Biochemist: The target is a CopG family ribbon-helix-helix protein from Flavobacterium.

Target sequence: MKTVILNVRVSEETRDALIEESSNKGISISENIRAILSNHIKEDIDEENTDFSAFANGFYNSNEFLYLITWIYDKKGQPQDNSEKHILIELKNILLRVIKDNALPKHLIEEFENVLVDLIRVINQYNPGNNQFKFCKLFENESFDYSGFSAHIASKGSITRIYI

Starting nanobody: QVQLQESGGGLVQPGGSLRLSCAASGSISDIILMGWYRQPPGKQREWVATILSSGSTFYADSVKGRFAISRDNAKNTVYLQMNDLKPEDTAVYYCNALDLGVDSWGQGTQVTVSS

The predicted pose of the binder on its target:
């Protein structure tokens, strides 16, 4: 079988986490990286492997999920929203799939539930030029946990975290 | 096609309490959330409270600590306990449900808070 070398840049936090995880498993960092990439590509991962299993099912690597996450992060600190109503309805439908799938840990589902309730409120009170989201306000306890979600995704080897 | 029927509205003095009910019926598949909205006289409809199938509850700032949303799964019914009522709580209260991405609304129940 032919092998190739891939050169990628990762953050120091990602590198250190990979080193620690590899040491705990008793394998080299290269072996661990190869296993992570192979498992990601092989979509038949056992569902008893909880959060990783959800990402291997394809939806959490989909353009739809990426669109939702991009919007949530674009809203960080930007409560004003000028999106057309149909865009907000599309995002609502994607959010419903995330919550109904119930494959993420409960505390992450609760973060998405918070976004969903806020999004439905805005849709049901839709007023172009005056839409204000609450989930994305900085320094508020009820806001989406941007740092916690980012850390969770990085710990599970999401492709959005491992890039060149 | 979920059908919603509100009840429990009425006239109450300031500081009083009321309990609204919303019974869901018809072709129920998977109700993800139920909630309450209100429309004060001459104003736009505003959100009051939401309860998810998970049991999580959410409230508008204006009603936090005074109102409590709850559900009875056996009766497919959602309740809004309204305590320490104020004249600004006067409105038509509407029940809302989201079933498989489809919104359903009740016809509304009048709540009037006046001395």
């Amino acid at each position: 079988m032919k092998t190739v070398i891939l050169n990628v840049r990762v953050s120091e936090e990602t590198r250190d986490a990979l080193i620690e995880e590899s040491s705990n498993k008793g394998i080299s960092i290269s072996e661990n990286i190869r296993a992570i990439l192979s498992n990601h590509i092989k979509e038949d991962i056992d569902e008893e492997n909880t959060d990783f299993s959800a990402f291997a099912n394809g939806f959490y690597n989909s353009n739809e999920f990426l669109y939702l996450i991009t919007w949530i992060y674009d809203k960080k600190g930007q409560p004003q929203d000028n999106s057309e109503k149909h865009i907000l309805i599309e995002l609502k439908n994607i959010l419903l799939r995330v919550i109904k799938d119930n494959a993420l840990p409960k505390h992450l589902i609760e973060e998405f539930e918070n976004v969903l309730v806020d999004l439905i409120r805005v849709i049901n009170q839709y007023n172009p030029g005056n839409n204000q989201f609450k989930f994305c306000k900085l320094f508020e306890n009820e806001s989406f946990d941007y740092s916690g979600f980012s850390a969770h995704i990085a710990s599970k080897g999401s492709i959005t975290r491992i890039y060149i | 096609q979920v059908q919603l029927q509100e009840s429990g509205g009425g006239l109450v003095q300031p500081g009083g309490s009321l309990r609204l009910s919303c019974a869901a019926s018809g072709s129920i598949s998977d109700i993800i959330l139920m909630g309450w909205y209100r429309q004060p006289p001459g104003k736009q409809r505003e959100w009051v409270a939401t309860i998810l199938s998970s049991g999580s509850t959410f409230y508008a700032d204006s009603v936090k600590g005074r109102f409590a949303i709850s559900r009875d799964n056996a009766k497919n019914t959602v309740y809004l306990q309204m305590n320490d009522l104020k004249p600004e709580d006067t409105a038509v209260y509407y029940c809302n449900a989201l079933d498989l991405g489809v919104d359903s609304w009740g016809q509304g129940t009048q709540v009037t808070v006046s001395s």

Structural biologist: Every structure and effect described here comes from computational prediction rather than measurement.

Biochemist: Numbering each chain sequentially, what do L52W and G101D do together in the nanobody?

Structural biologist: Predicted affinity falls sharply. In the starting design, our template, L52 in CDR2 rests against target E113 and V117, while G101 in CDR3 grazes target K92 and L96. The candidate has no reliable binding pose, and I can't separate the two substitutions' effects.

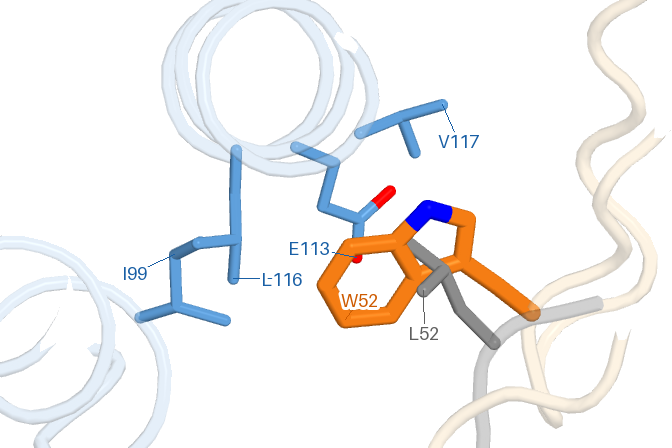
L52W near target I99, E113, L116 and V117, with the old side chain gray, the new one orange and target residues blue. In every panel, a dashed line is a polar contact in that particular model; the discussion ignores those that don't recur across predictions.

Biochemist: What about M34V in CDR1?

Structural biologist: The predicted effect is positive, and this becomes the template. Neither side chain keeps a contact with the target, so the benefit is probably indirect. Binder D99 gains a salt bridge to target K100, while binder D30 trades its own bridge to that lysine for a backbone hydrogen bond. Binder L98 also meets target I120, though L52 leaves target V117.

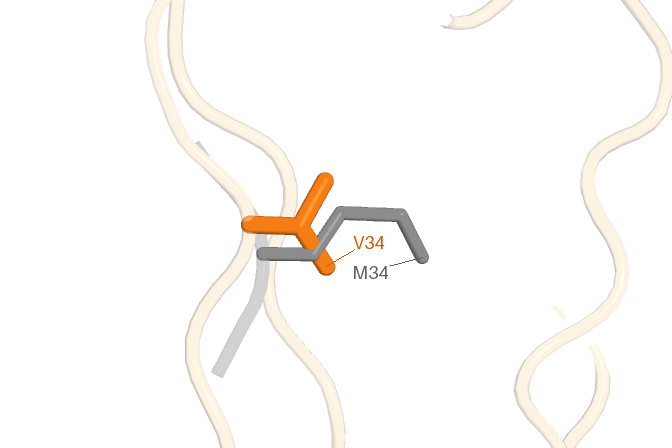
M34V, with no target residue close enough to draw.

Biochemist: And D30Y, in the same loop?

Structural biologist: It is computed to be strongly unfavorable. Tyrosine loses the backbone hydrogen bond to target K100, and binder D99's salt bridge goes too, as does the hydrogen bond from binder S54 to target E113. An acid here may help hold the loops around the lysine.

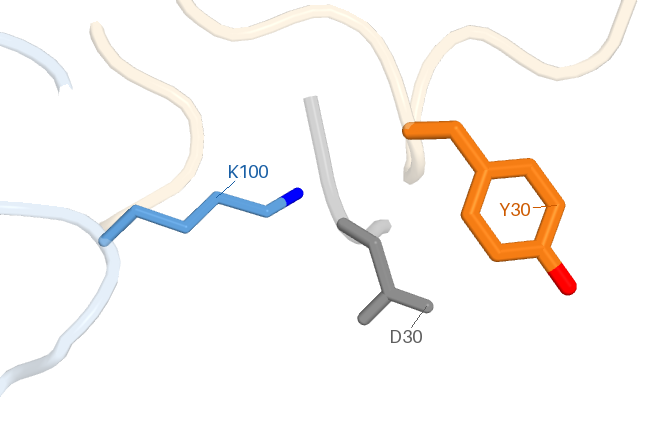
D30Y beside target K100.

Biochemist: How does S56K in CDR2 fare?

Structural biologist: Predicted affinity is about the same, so the template stays. Serine only brushes target E113, whereas lysine hydrogen-bonds to target N114. Packing shifts elsewhere and binder S54 loses its bond to E113, which may offset the gain.

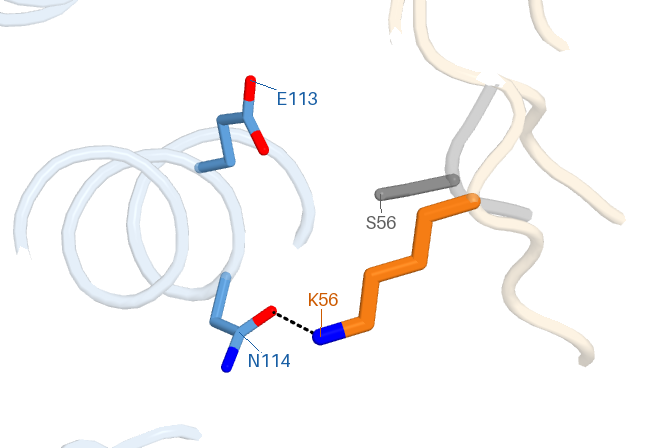
S56K with target E113 and N114.

Biochemist: What happens with L52R?

Structural biologist: Predicted affinity decreases greatly. Leucine lies against target E113, and although arginine might seem a natural partner for that acid, the candidate cannot be placed with confidence. With target V117 close by, I suspect this site prefers a nonpolar side chain.

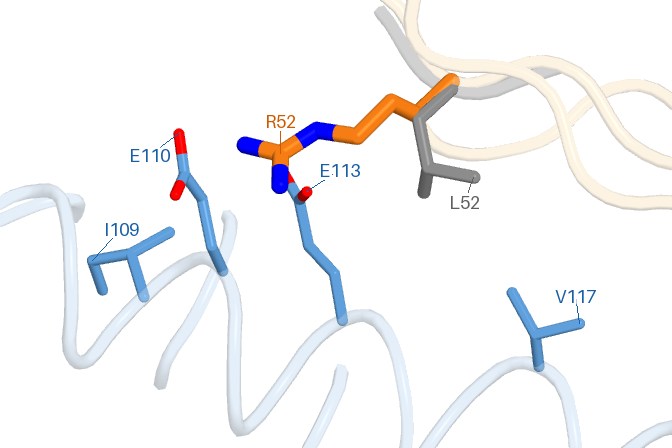
L52R laid onto the template's pose, with target I109, E110, E113 and V117.

Biochemist: Moving to CDR3, what does D99R do?

Structural biologist: The predicted effect is strongly negative. Aspartate pairs with target K100, and with arginine no dependable pose emerges. Putting a positive charge where the lysine's partner sits plausibly turns attraction into repulsion.

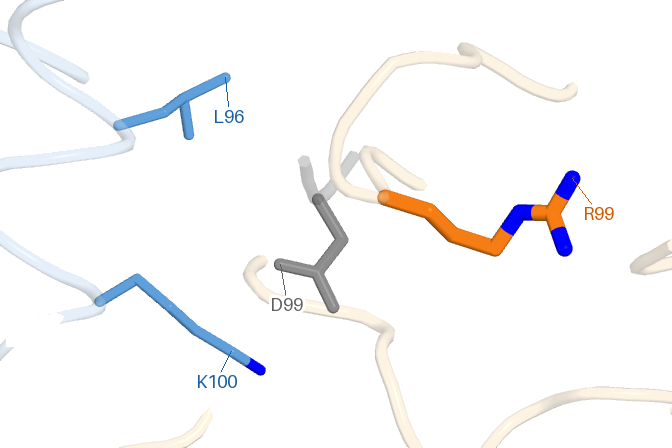
D99R near target L96 and K100.

Biochemist: And S54M in CDR2?

Structural biologist: Predicted affinity falls steeply. The serine hydroxyl hydrogen-bonds to target E113, while the methionine candidate's placement is uncertain. A longer, nonpolar side chain that cannot donate that bond probably suits the carboxylate poorly.

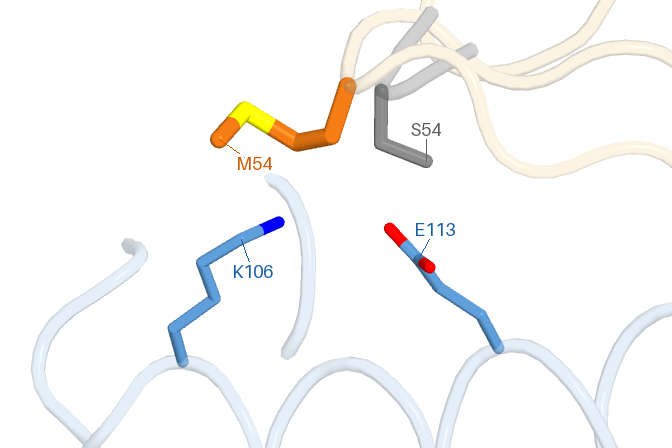
S54M with target K106 and E113.

Biochemist: Suppose L33G and S56A come together?

Structural biologist: That pair is computed to be unfavorable. Glycine removes the CDR1 leucine's packing against target I120, while alanine, like serine, hardly reaches target E113. Binder L100 also comes away from target L96, R97 and K100, despite new packing elsewhere. Losing L33 is a plausible cause, but neither substitution appears alone.

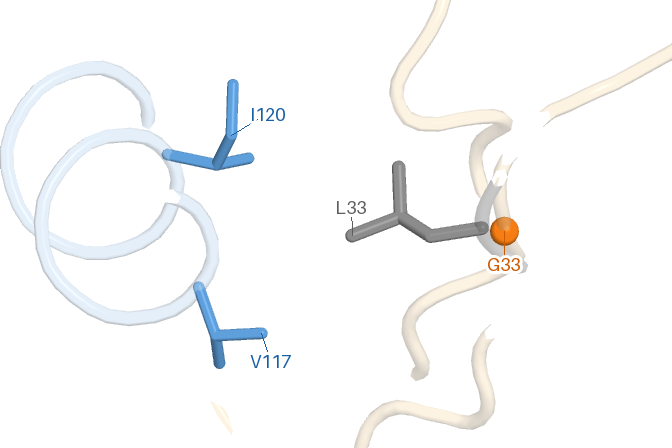
L33G near target V117 and I120.

Biochemist: What does D99E give?

Structural biologist: A large decrease in predicted affinity. Glutamate keeps the charge but loses the salt bridge to target K100 and finds no lasting replacement. The hydrogen bonds from binder D30 and S54 disappear as well. One extra methylene seems enough to upset the geometry.

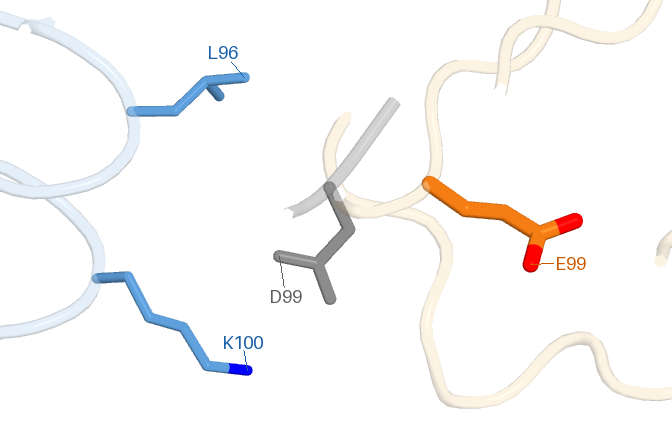
D99E beside target L96 and K100.

Biochemist: And D99Q?

Structural biologist: This is also computed to be highly unfavorable. The neutral amide cannot form aspartate's salt bridge with target K100, and there is no trustworthy pose. Taken with arginine and glutamate, it suggests that this position needs both the negative charge and the short reach.

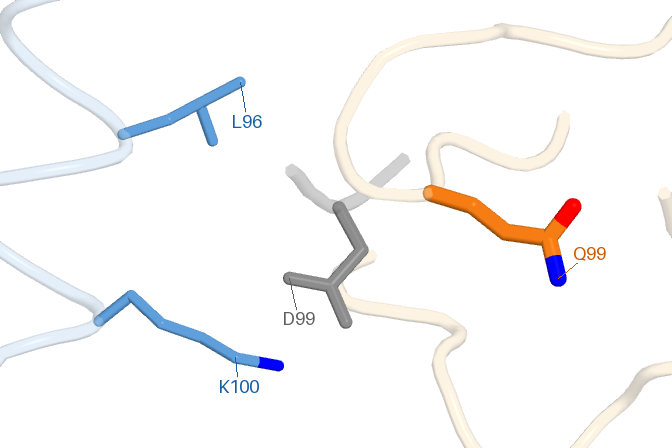
D99Q with target L96 and K100.

Biochemist: How about F58Y in CDR2?

Structural biologist: The predicted effect is neutral, and phenylalanine stays. Both rings lie against target N114 and V117, and the added hydroxyl finds no new partner.

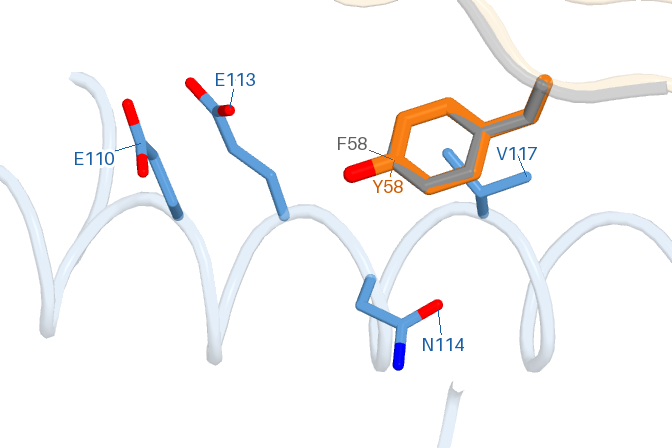
F58Y near target E110, E113, N114 and V117.

Biochemist: What does S56R do?

Structural biologist: Predicted affinity rises substantially, making this the template, with M34V retained. Where serine just skims target E113, arginine forms a salt bridge to it. It also leans on target E110, hydrogen-bonds to that residue's backbone, and hydrogen-bonds to target N114, with some packing exchanged elsewhere. Since lysine makes little difference, charge alone seems insufficient. The likely advantage is the broad guanidinium group, which can engage several partners at once.

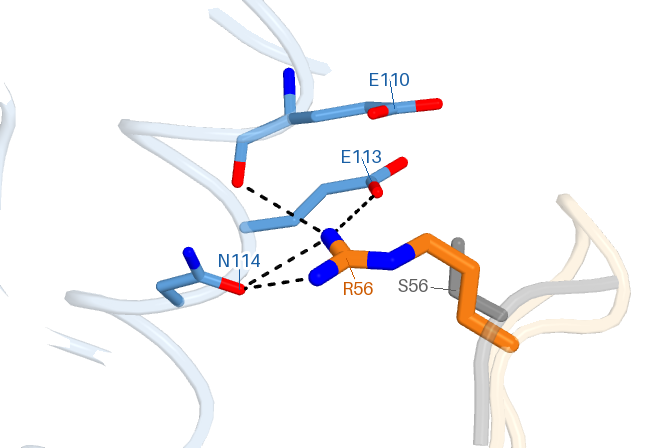
S56R with target E110, E113 and N114.

Biochemist: And L52F combined with S54N?

Structural biologist: Predicted affinity increases, and both join the template. Phenylalanine keeps leucine's contacts with target E113 and V117 and extends to L116. Asparagine hydrogen-bonds to E113, which serine scarcely reaches once R56 is present. Binder L33 and Y37 also settle against target I120, although Y37 loses its hydrogen bond to target N124. Fuller packing and the restored bond to E113 could both contribute, so I can't credit either substitution alone.

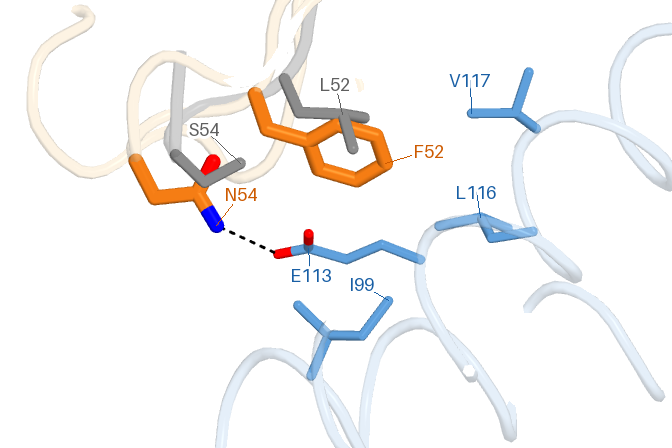
L52F and S54N near target I99, E113, L116 and V117.

Biochemist: Back in CDR1, what about D30E?

Structural biologist: Predicted affinity hardly moves, so D30 remains. Glutamate preserves the backbone hydrogen bond to target K100. Unlike position 99, this one accepts either acid, perhaps because a backbone contact depends less on side-chain length.

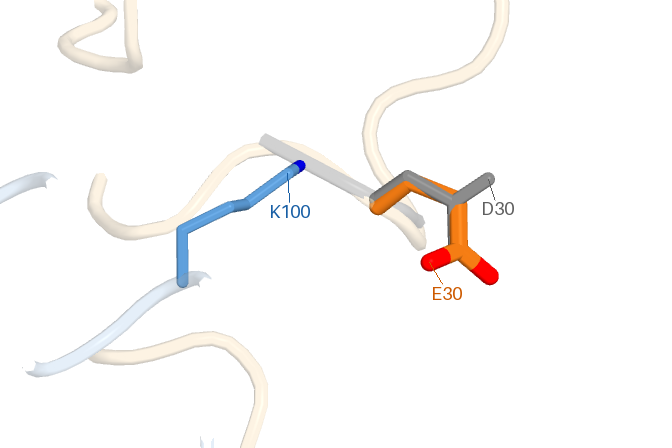
D30E beside target K100.

Biochemist: How does F58I compare with the template?

Structural biologist: Its predicted effect is negative. Isoleucine still touches target V117 but gives up N114, and among other shifts binder L33 leaves target I120. Given that tyrosine is tolerated, a flat ring probably spans this helix surface better than a shorter, branched chain.

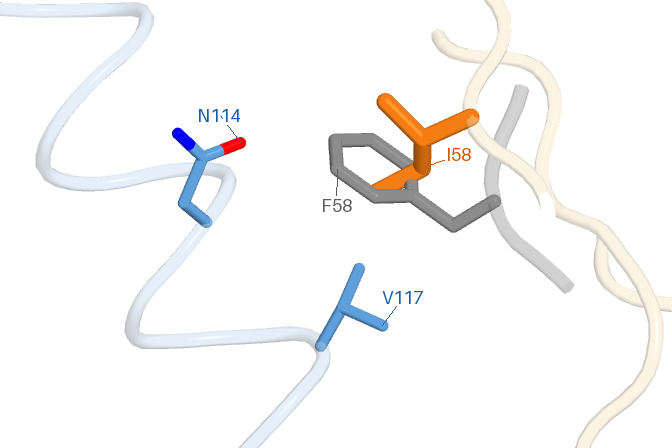
F58I with target N114 and V117.

Biochemist: What about I32V in CDR1 together with L100W in CDR3?

Structural biologist: The pair is computed to be roughly neutral and isn't kept. Valine retains isoleucine's contacts with target L96 and K100 and adds I99. Tryptophan retains leucine's contacts with target L96 and R97 but drops K100. Both positions may tolerate other hydrophobic shapes, or the two effects may cancel.

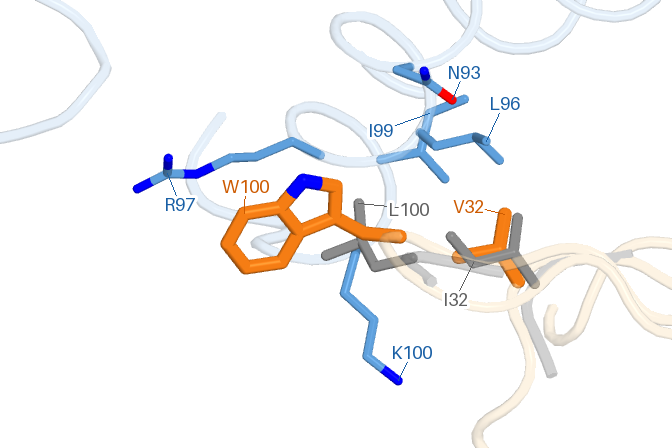
I32V and L100W near target N93, L96, R97, I99 and K100.

Biochemist: Which candidate is best overall?

Structural biologist: The one carrying M34V, L52F, S54N and S56R, whose predicted affinity is far above the starting nanobody's and whose interface is modelled with confidence.

Its sequence: QVQLQESGGGLVQPGGSLRLSCAASGSISDIILVGWYRQPPGKQREWVATIFSNGRTFYADSVKGRFAISRDNAKNTVYLQMNDLKPEDTAVYYCNALDLGVDSWGQGTQVTVSS

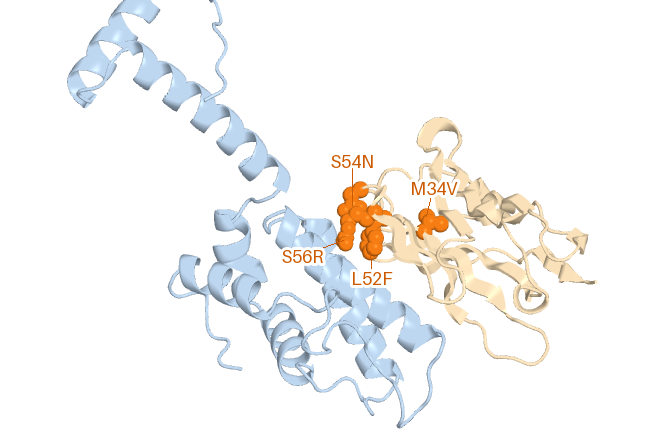
The whole final complex, with the target pale blue, the binder pale orange and side chains that differ from the start as orange spheres.

Biochemist: So what does this target want from a binder?

Structural biologist: The predictions favor a hydrophobic center flanked by precisely placed polar groups. Target L96, L116, V117 and I120 are covered by binder I32, L33, F52, F58, L98 and L100, with an aromatic ring preferred at 58. Framework Y37 and W47 extend that surface toward target R121 and N124, though no candidate varies them.

On one flank, target E110, E113 and N114 favor arginine at binder position 56, with a small hydrogen-bond donor at 54. On the other, target K100 favors aspartate specifically at binder position 99 and either acid at 30, an arrangement that valine at 34 may support indirectly.

The predictions argue against arginine at 52, methionine at 54, tyrosine at 30, isoleucine at 58 and even conservative replacement of D99. Tryptophan at 52 and glycine at 33 also deserve caution, though each appears only alongside another substitution.